The target is an immunity protein 35 domain-containing protein from Bacillales.

Target sequence: MTRAEYENKIKELGIDLEELNIVIGRKTNVPFSTGCYFEGDNWILYNVDERQNFSIIERGNENQIFKFLYMITMGKIGR

Starting antibody Fv, with the heavy chain (HC) and light chain (LC) each numbered sequentially: VH: QVQLVQSGAEVKKPGASVKVSCKAFGYISPSTFIHWVRQAPGQGLEWVGWIYIYLGIKNYAQKFQGRVTMTRDTSISTAYMELSRLRSDDTAVYYCARFVFLNLEDNIWGQGTMVTVSS VL: DIQMTQSPSSVSASVGDRVTIACRASESVSDELNWYQQRPGKAPQLLIYAASNLASGVPSRFSGSGSGTDFTLTINSLQPEDFATYYCQQLYEPPYTFGGGTKLEIK

Computed backbone of the complex, before any changes:
Amino acid sequence: MTRAEYENKIKELGIDLEELNIVIGRKTNVPFSTGCYFEGDNWILYNVDERQNFSIIERGNENQIFKFLYMITMGKIGR
Amino acid sequence: QVQLVQSGAEVKKPGASVKVSCKAFGYISPSTFIHWVRQAPGQGLEWVGWIYIYLGIKNYAQKFQGRVTMTRDTSISTAYMELSRLRSDDTAVYYCARFVFLNLEDNIWGQGTMVTVSS
Amino acid sequence: DIQMTQSPSSVSASVGDRVTIACRASESVSDELNWYQQRPGKAPQLLIYAASNLASGVPSRFSGSGSGTDFTLTINSLQPEDFATYYCQQLYEPPYTFGGGTKLEIK
Repeated sequence: MTRAEYENKIKELGIDLEELNIVIGRKTNVPFSTGCYFEGDNWILYNVDERQNFSIIERGNENQIFKFLYMITMGKIGR
Repeated sequence: QVQLVQSGAEVKKPGASVKVSCKAFGYISPSTFIHWVRQAPGQGLEWVGWIYIYLGIKNYAQKFQGRVTMTRDTSISTAYMELSRLRSDDTAVYYCARFVFLNLEDNIWGQGTMVTVSS
Repeated sequence: DIQMTQSPSSVSASVGDRVTIACRASESVSDELNWYQQRPGKAPQLLIYAASNLASGVPSRFSGSGSGTDFTLTINSLQPEDFATYYCQQLYEPPYTFGGGTKLEIK
């Protein structure tokens, strides 16, 4: 799943990423955030916990990371 | 290598609940999704749902919504699937598994747990 | 839900034969299709992932092809240990549905 495919599916489903604390394309310290960003030839999937501890969940290519983010997104909305 | 070891066989009456465990031995990536699949005797494979171990979020097949609950206990590396209001057509072997998605994860299946529902 | 249709439901073949098993999706699943072998009383084992990639430790006589809706598993030079049931699975959209299975019997 490319970034564009992910964003199109989110739009079709009417999902508000801000409500889910999902951040695309940048790193953040905001507590309870799940996000991804591109760095050094890889996409990075990360989580920020209640105490602002930053954790890298996975590294991979665009298709891999946006597939995982999509699965996480669907889990967060209960679908 | 990671191994998934499941709890033993269960015999239940209609209307009861069953809770199957799936314990992981070896290293588990934080990005691990544990899937549950069932197989009725002499029948094919049916996907039940997944739990994402890191965050505890879940995704269930629509036919199991309201009857299935997936949980995990990260302190003992164990995932659980509970199925309630059992009926005879829930008789199956229940597997926990990791699937290969885009070459990121190894394919690993538990040994299966036979659940028999009979009156 | 994406429905997966396998054919044939069973096949009998001799050692050394070439066997082809088909899997059709009700809508496109891109290349996100896995093939499994299941021996009686055992959990499924991965053969092919992402339509055409051979899983580690799987003999080269197994191959997968296709994309979109039509997929094929091929077994070249069938061996006695290939007696099993074969399943396809789409991993494109939940529910991650399986095909109905193909039982391969060795004459």

Nothing here is measured experimentally; both the structures and the effects on binding are computational predictions.

Step 1 puts threonine in place of HC Tyr54 and glutamate in place of HC Asn59, both in CDR-H2. Relative to the starting design, the pair is predicted to disfavor complex formation. The tyrosine rests against target Asn47 and Ile57, whereas threonine finds no lasting contact. The asparagine hydrogen-bonds to the backbone of target Arg79, whereas glutamate only grazes target Met74. Either loss could be responsible, and the starting design remains the running best.

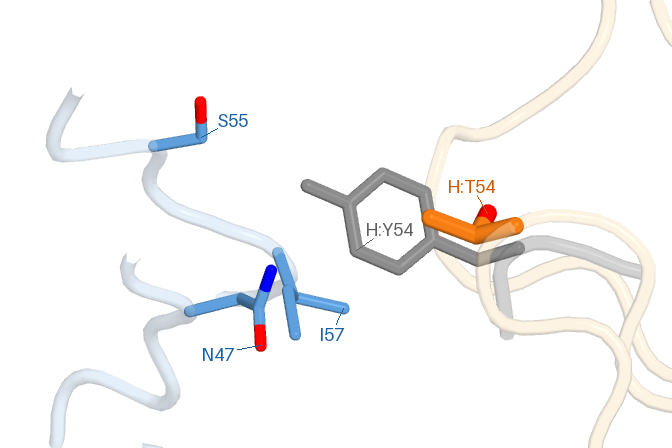
Threonine (orange) in place of HC Tyr54 (gray), with target Asn47, Ser55 and Ile57 (blue). Only one of the repeated predictions is pictured each time, with dashes for its possible hydrogen bonds; the text counts only contacts that most of the models share.

Step 2 puts valine in place of HC Ile57 in CDR-H2 and phenylalanine in place of HC Leu102 in CDR-H3. The predicted effect on binding is neutral. Valine stays against target Gly75 and trades target Ile72 for Lys76. Phenylalanine covers target Asn63, Gln64 and Lys67 as leucine does, though a backbone hydrogen bond to Gln64 disappears. Neither mutation is kept.

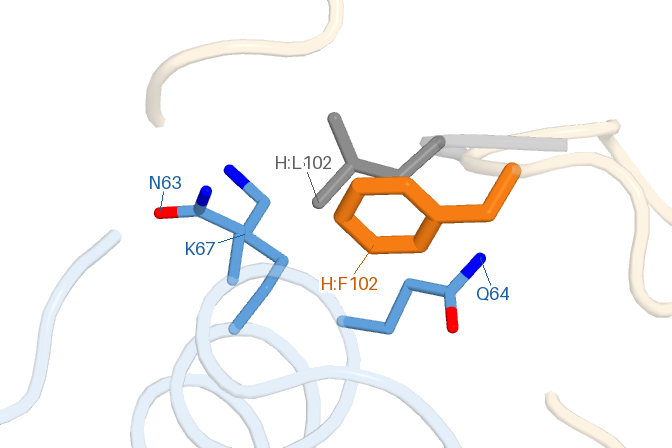
Phenylalanine in place of HC Leu102, with target Asn63, Gln64 and Lys67.

For step 3, tyrosine in place of HC Leu55 in CDR-H2, the prediction is a loss of affinity. Leucine only brushes target Thr34, Asn47 and Ile72, while tyrosine hydrogen-bonds to the first two and lies against the last two. The added contacts do not explain the loss, and leucine stays.

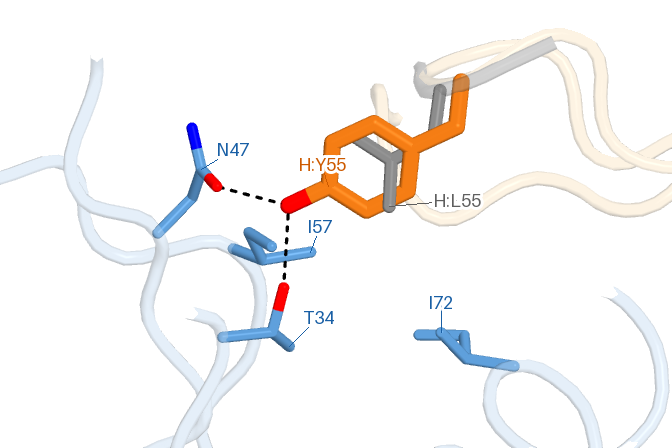
Tyrosine in place of HC Leu55, with target Thr34, Asn47, Ile57 and Ile72.

Step 4 combines valine in place of HC Ile57 with threonine in place of neighboring HC Lys58. Modelled with the target, this variant seems no different as a binder. Valine retains target Gly75 but lets go of Ile72, and HC position 58 merely skims Gly75 with either side chain. Elsewhere, LC Tyr96 meets target Met71 and HC Asn59 stops packing against target Arg79. The running best is unchanged.

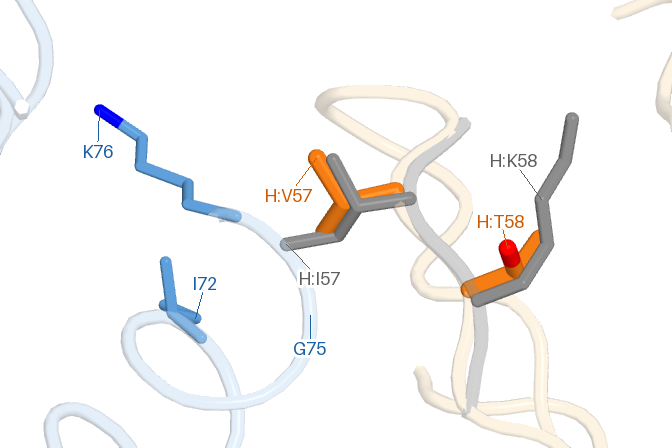
Valine in place of HC Ile57 and threonine in place of HC Lys58, with target Ile72, Gly75 and Lys76.

Step 5 puts threonine in place of HC Tyr54 and aspartate in place of LC Leu91 in CDR-L3. Swapped into the running best, they are predicted to impair binding. Threonine reaches target Ile57 but not Asn47, and aspartate preserves the backbone hydrogen bond to target Lys67. Several other packing contacts shift. Both variants with HC Thr54 fare worse, which suggests that the aromatic ring matters, although neither isolates it. The pair is dropped.

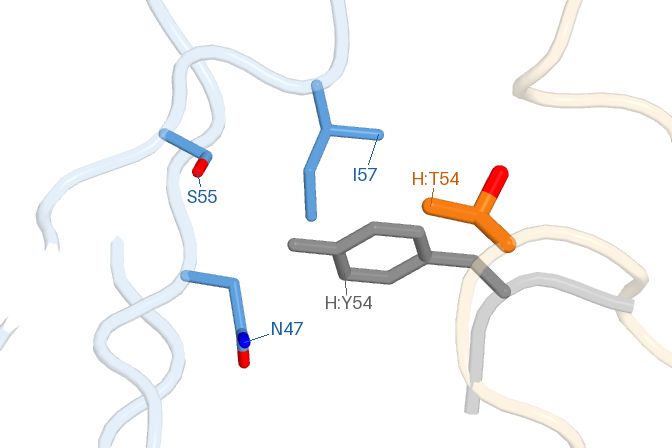
Threonine in place of HC Tyr54, with target Asn47, Ser55 and Ile57.

If the binder takes on phenylalanine in place of LC Tyr92, as in step 6, its engagement with the target is expected to be preserved. This CDR-L3 residue hydrogen-bonds to target Lys67 through its backbone in both versions, which probably makes the hydroxyl dispensable. The running best keeps tyrosine.

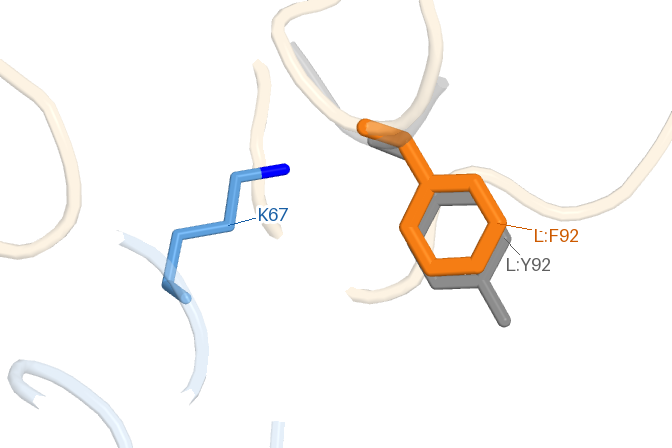
Phenylalanine in place of LC Tyr92, with target Lys67.

Step 7 puts aspartate in place of HC Glu105 in CDR-H3 and isoleucine in place of LC Val29 in CDR-L1. In the model, complex formation seems unaffected. The shorter acid gives up glutamate's contact with target Phe68, apparently at little cost, and LC position 29 has no stable target contact either way. Neither is carried forward.

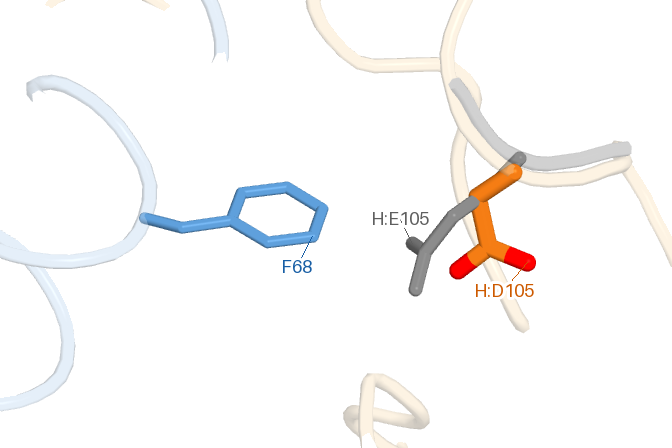
Aspartate in place of HC Glu105, with target Phe68.

Step 8 puts alanine in place of LC Pro94 in CDR-L3. Judged against the running best, the computed effect on binding is an improvement. Neither residue makes a lasting target contact, but nearby LC Tyr96 now settles against target Met71, while HC Ile57 and HC Asn59 lose their packing with target Ile72 and Arg79, respectively. Removing proline's backbone constraint may let the loop sit more favorably. This variant becomes the running best.

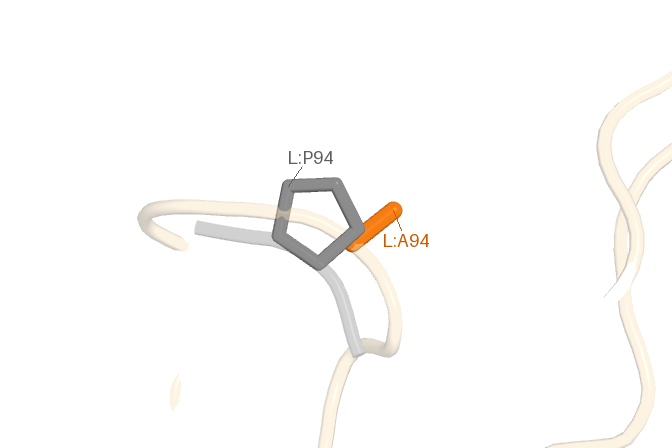
Alanine in place of LC Pro94, with no target residue near enough to show.

For step 9, serine in place of HC Asn59, the prediction is no change in affinity. In the running best, asparagine only skirts target Met74, Gly75 and Arg79. Serine hydrogen-bonds to the Arg79 backbone, but a bond to the very end of the target chain may be worth little. Asparagine stays.

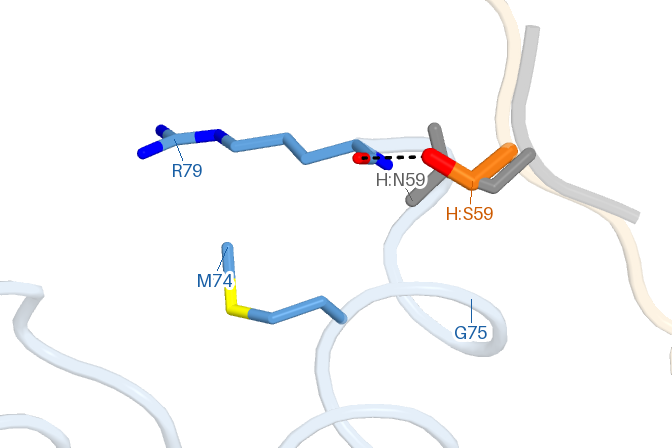
Serine in place of HC Asn59, with target Met74, Gly75 and Arg79.

Step 10 puts asparagine in place of HC His35 in CDR-H1 and proline in place of HC Phe101 in CDR-H3. The modelled variant is seemingly a stronger binder. HC position 35 has no steady contact before or after. Phenylalanine lies against target Lys67 and Met71, whereas proline sits on target Phe68. Around it, HC Tyr52, HC Phe99 and HC Leu102 pick up target Phe68, Met71 and Glu58, respectively, while a few contacts lapse, including a hydrogen bond from HC Tyr54 to target Ser55. Proline may shape the loop to fit this nonpolar helix face, but the two mutations are not separated. Both enter the running best.

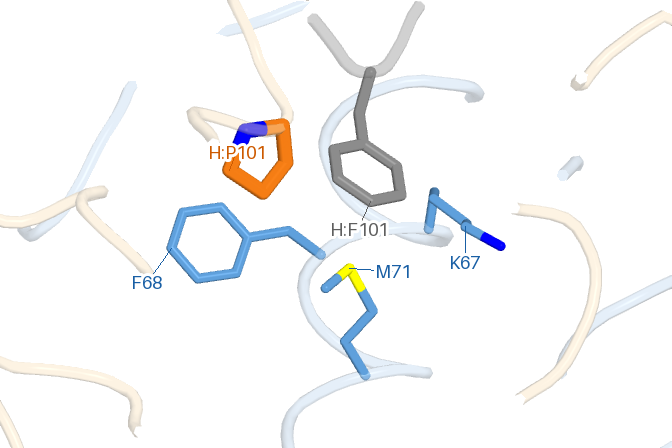
Proline in place of HC Phe101, with target Lys67, Phe68 and Met71.

Step 11 puts threonine in place of HC Lys58 and threonine in place of HC Phe99 in CDR-H3. Introduced into the running best, they boost predicted binding. HC position 58 still only grazes target Gly75. HC Thr99 gives up phenylalanine's contact with target Met71, which HC Pro101 now reaches, and HC Trp50 loses target Gly75. Since HC Thr58 belongs to a neutral pair in step 4, reduced bulk at position 99 is a plausible but unproven cause. Both are carried forward.

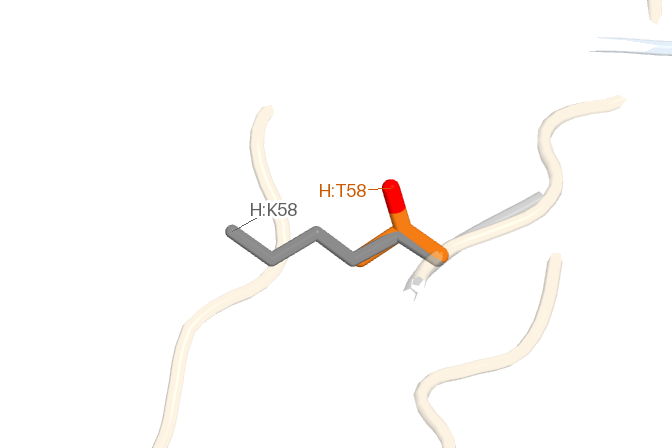
Threonine in place of HC Lys58, with no target residue near enough to show.

If the binder takes on asparagine in place of HC Ser31 in CDR-H1 and glutamine in place of HC Leu55, as in step 12, its engagement is expected to be impaired. Asparagine keeps serine's contact with target Phe68 and adds hydrogen bonds to target Glu58 and the backbone of target Ile57. Glutamine replaces leucine's packing against target Asn47 with hydrogen bonds to target Thr34 and Asn47. Meanwhile, HC Pro101 loses target Met71. The new bonds may not repay the lost packing and the cost of stripping water from polar groups. Neither mutation is kept.

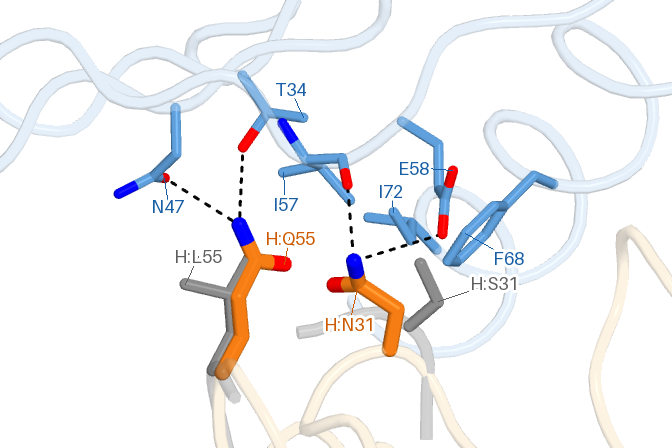
Asparagine in place of HC Ser31 and glutamine in place of HC Leu55, with target Thr34, Asn47, Ile57, Glu58, Phe68 and Ile72.

Step 13 puts arginine in place of LC Glu32 in CDR-L1. Relative to the running best, this is predicted to strongly disfavor complex formation. The salt bridge to target Lys67 disappears and the binder adopts a different pose, with arginine against target Gln64 and hydrogen-bonded to the backbone of target Arg59. A positive charge facing the lysine probably destabilizes the original arrangement. Glutamate stays.

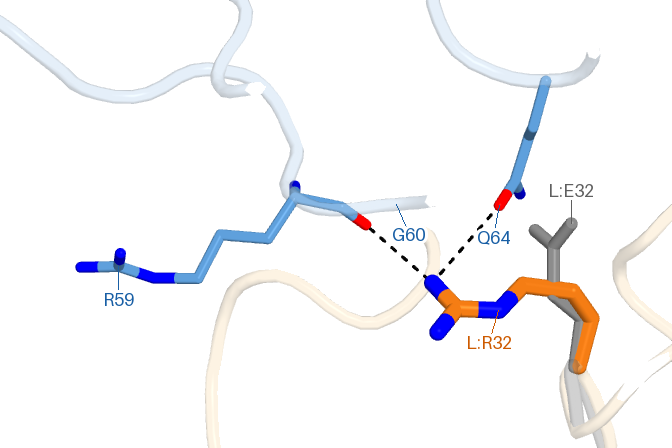
Arginine in place of LC Glu32, with the old binder overlaid on the new pose and target Arg59, Gly60 and Gln64 shown.

Step 14 puts phenylalanine in place of HC Pro101 and threonine in place of LC Leu91. The computed effect on binding is a reduction. Phenylalanine touches target Gln64 and Lys67 as well as proline's partners, Phe68 and Met71, and threonine keeps the backbone bond to target Lys67. However, HC Leu102 loses its packing against target Phe68, as does LC Glu93 against target Tyr70. Together with step 10, this suggests that proline fits better, though threonine may contribute to the loss. The pair is dropped.

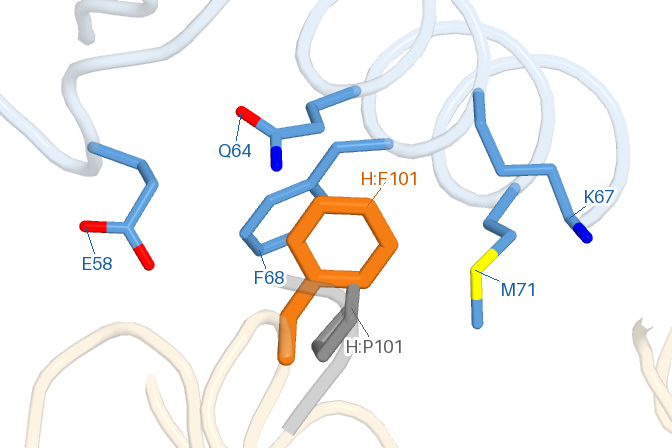
Phenylalanine in place of HC Pro101, with target Glu58, Gln64, Lys67, Phe68 and Met71.

For step 15, isoleucine in place of LC Val29 and aspartate in place of LC Glu93 in CDR-L3, the prediction is unchanged affinity. LC position 29 again makes no lasting contact. Aspartate reproduces glutamate's salt bridge to target Lys9 and its hydrogen bond and packing with target Tyr70, so either acid seems to serve. Neither mutation is adopted.

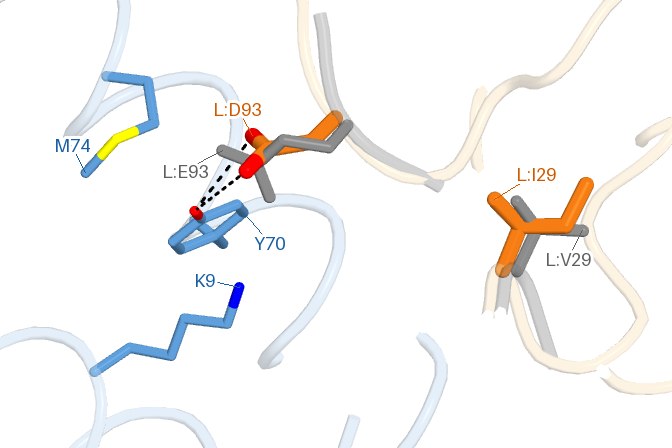
Aspartate in place of LC Glu93 and isoleucine in place of LC Val29, with target Lys9, Tyr70 and Met74.

The best design overall comes from step 11 and is predicted to bind far better than the start. It carries HC Asn35, HC Thr58, HC Thr99, HC Pro101 and LC Ala94.

Final sequence: VH: QVQLVQSGAEVKKPGASVKVSCKAFGYISPSTFINWVRQAPGQGLEWVGWIYIYLGITNYAQKFQGRVTMTRDTSISTAYMELSRLRSDDTAVYYCARTVPLNLEDNIWGQGTMVTVSS VL: DIQMTQSPSSVSASVGDRVTIACRASESVSDELNWYQQRPGKAPQLLIYAASNLASGVPSRFSGSGSGTDFTLTINSLQPEDFATYYCQQLYEAPYTFGGGTKLEIK

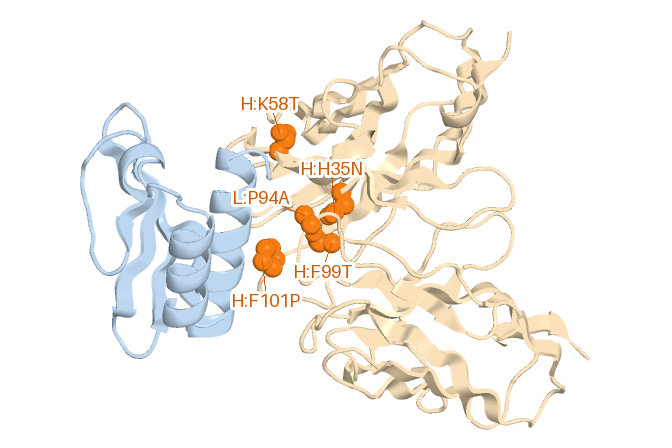
The final complex, with the target pale blue, the binder pale orange and the side chains that differ from the start as orange spheres.

The predictions favor a binder that covers the target's helical patch of Phe68, Met71 and Ile72 with aromatic and nonpolar side chains: HC Phe33, Trp50, Tyr52, Pro101 and Leu102. Beside that patch, they favor HC Tyr54 against target Ile57 and HC Leu55 against target Asn47. On the light chain, they favor an acid at position 32 for target Lys67, which also bonds to the backbone of LC positions 91 and 92, and either acid at LC position 93 for target Lys9 and Tyr70. Alanine is preferred to proline at LC position 94, and paired mutations point to compact residues at HC positions 99 and 101.

Above all, the predictions argue against a positive charge at LC position 32. They also discourage shrinking HC Tyr54 to threonine and placing tyrosine or glutamine at HC position 55, though of these only the tyrosine at position 55 is tested alone. Extra hydrogen bonds around the nonpolar patch do not by themselves bring stronger predicted binding.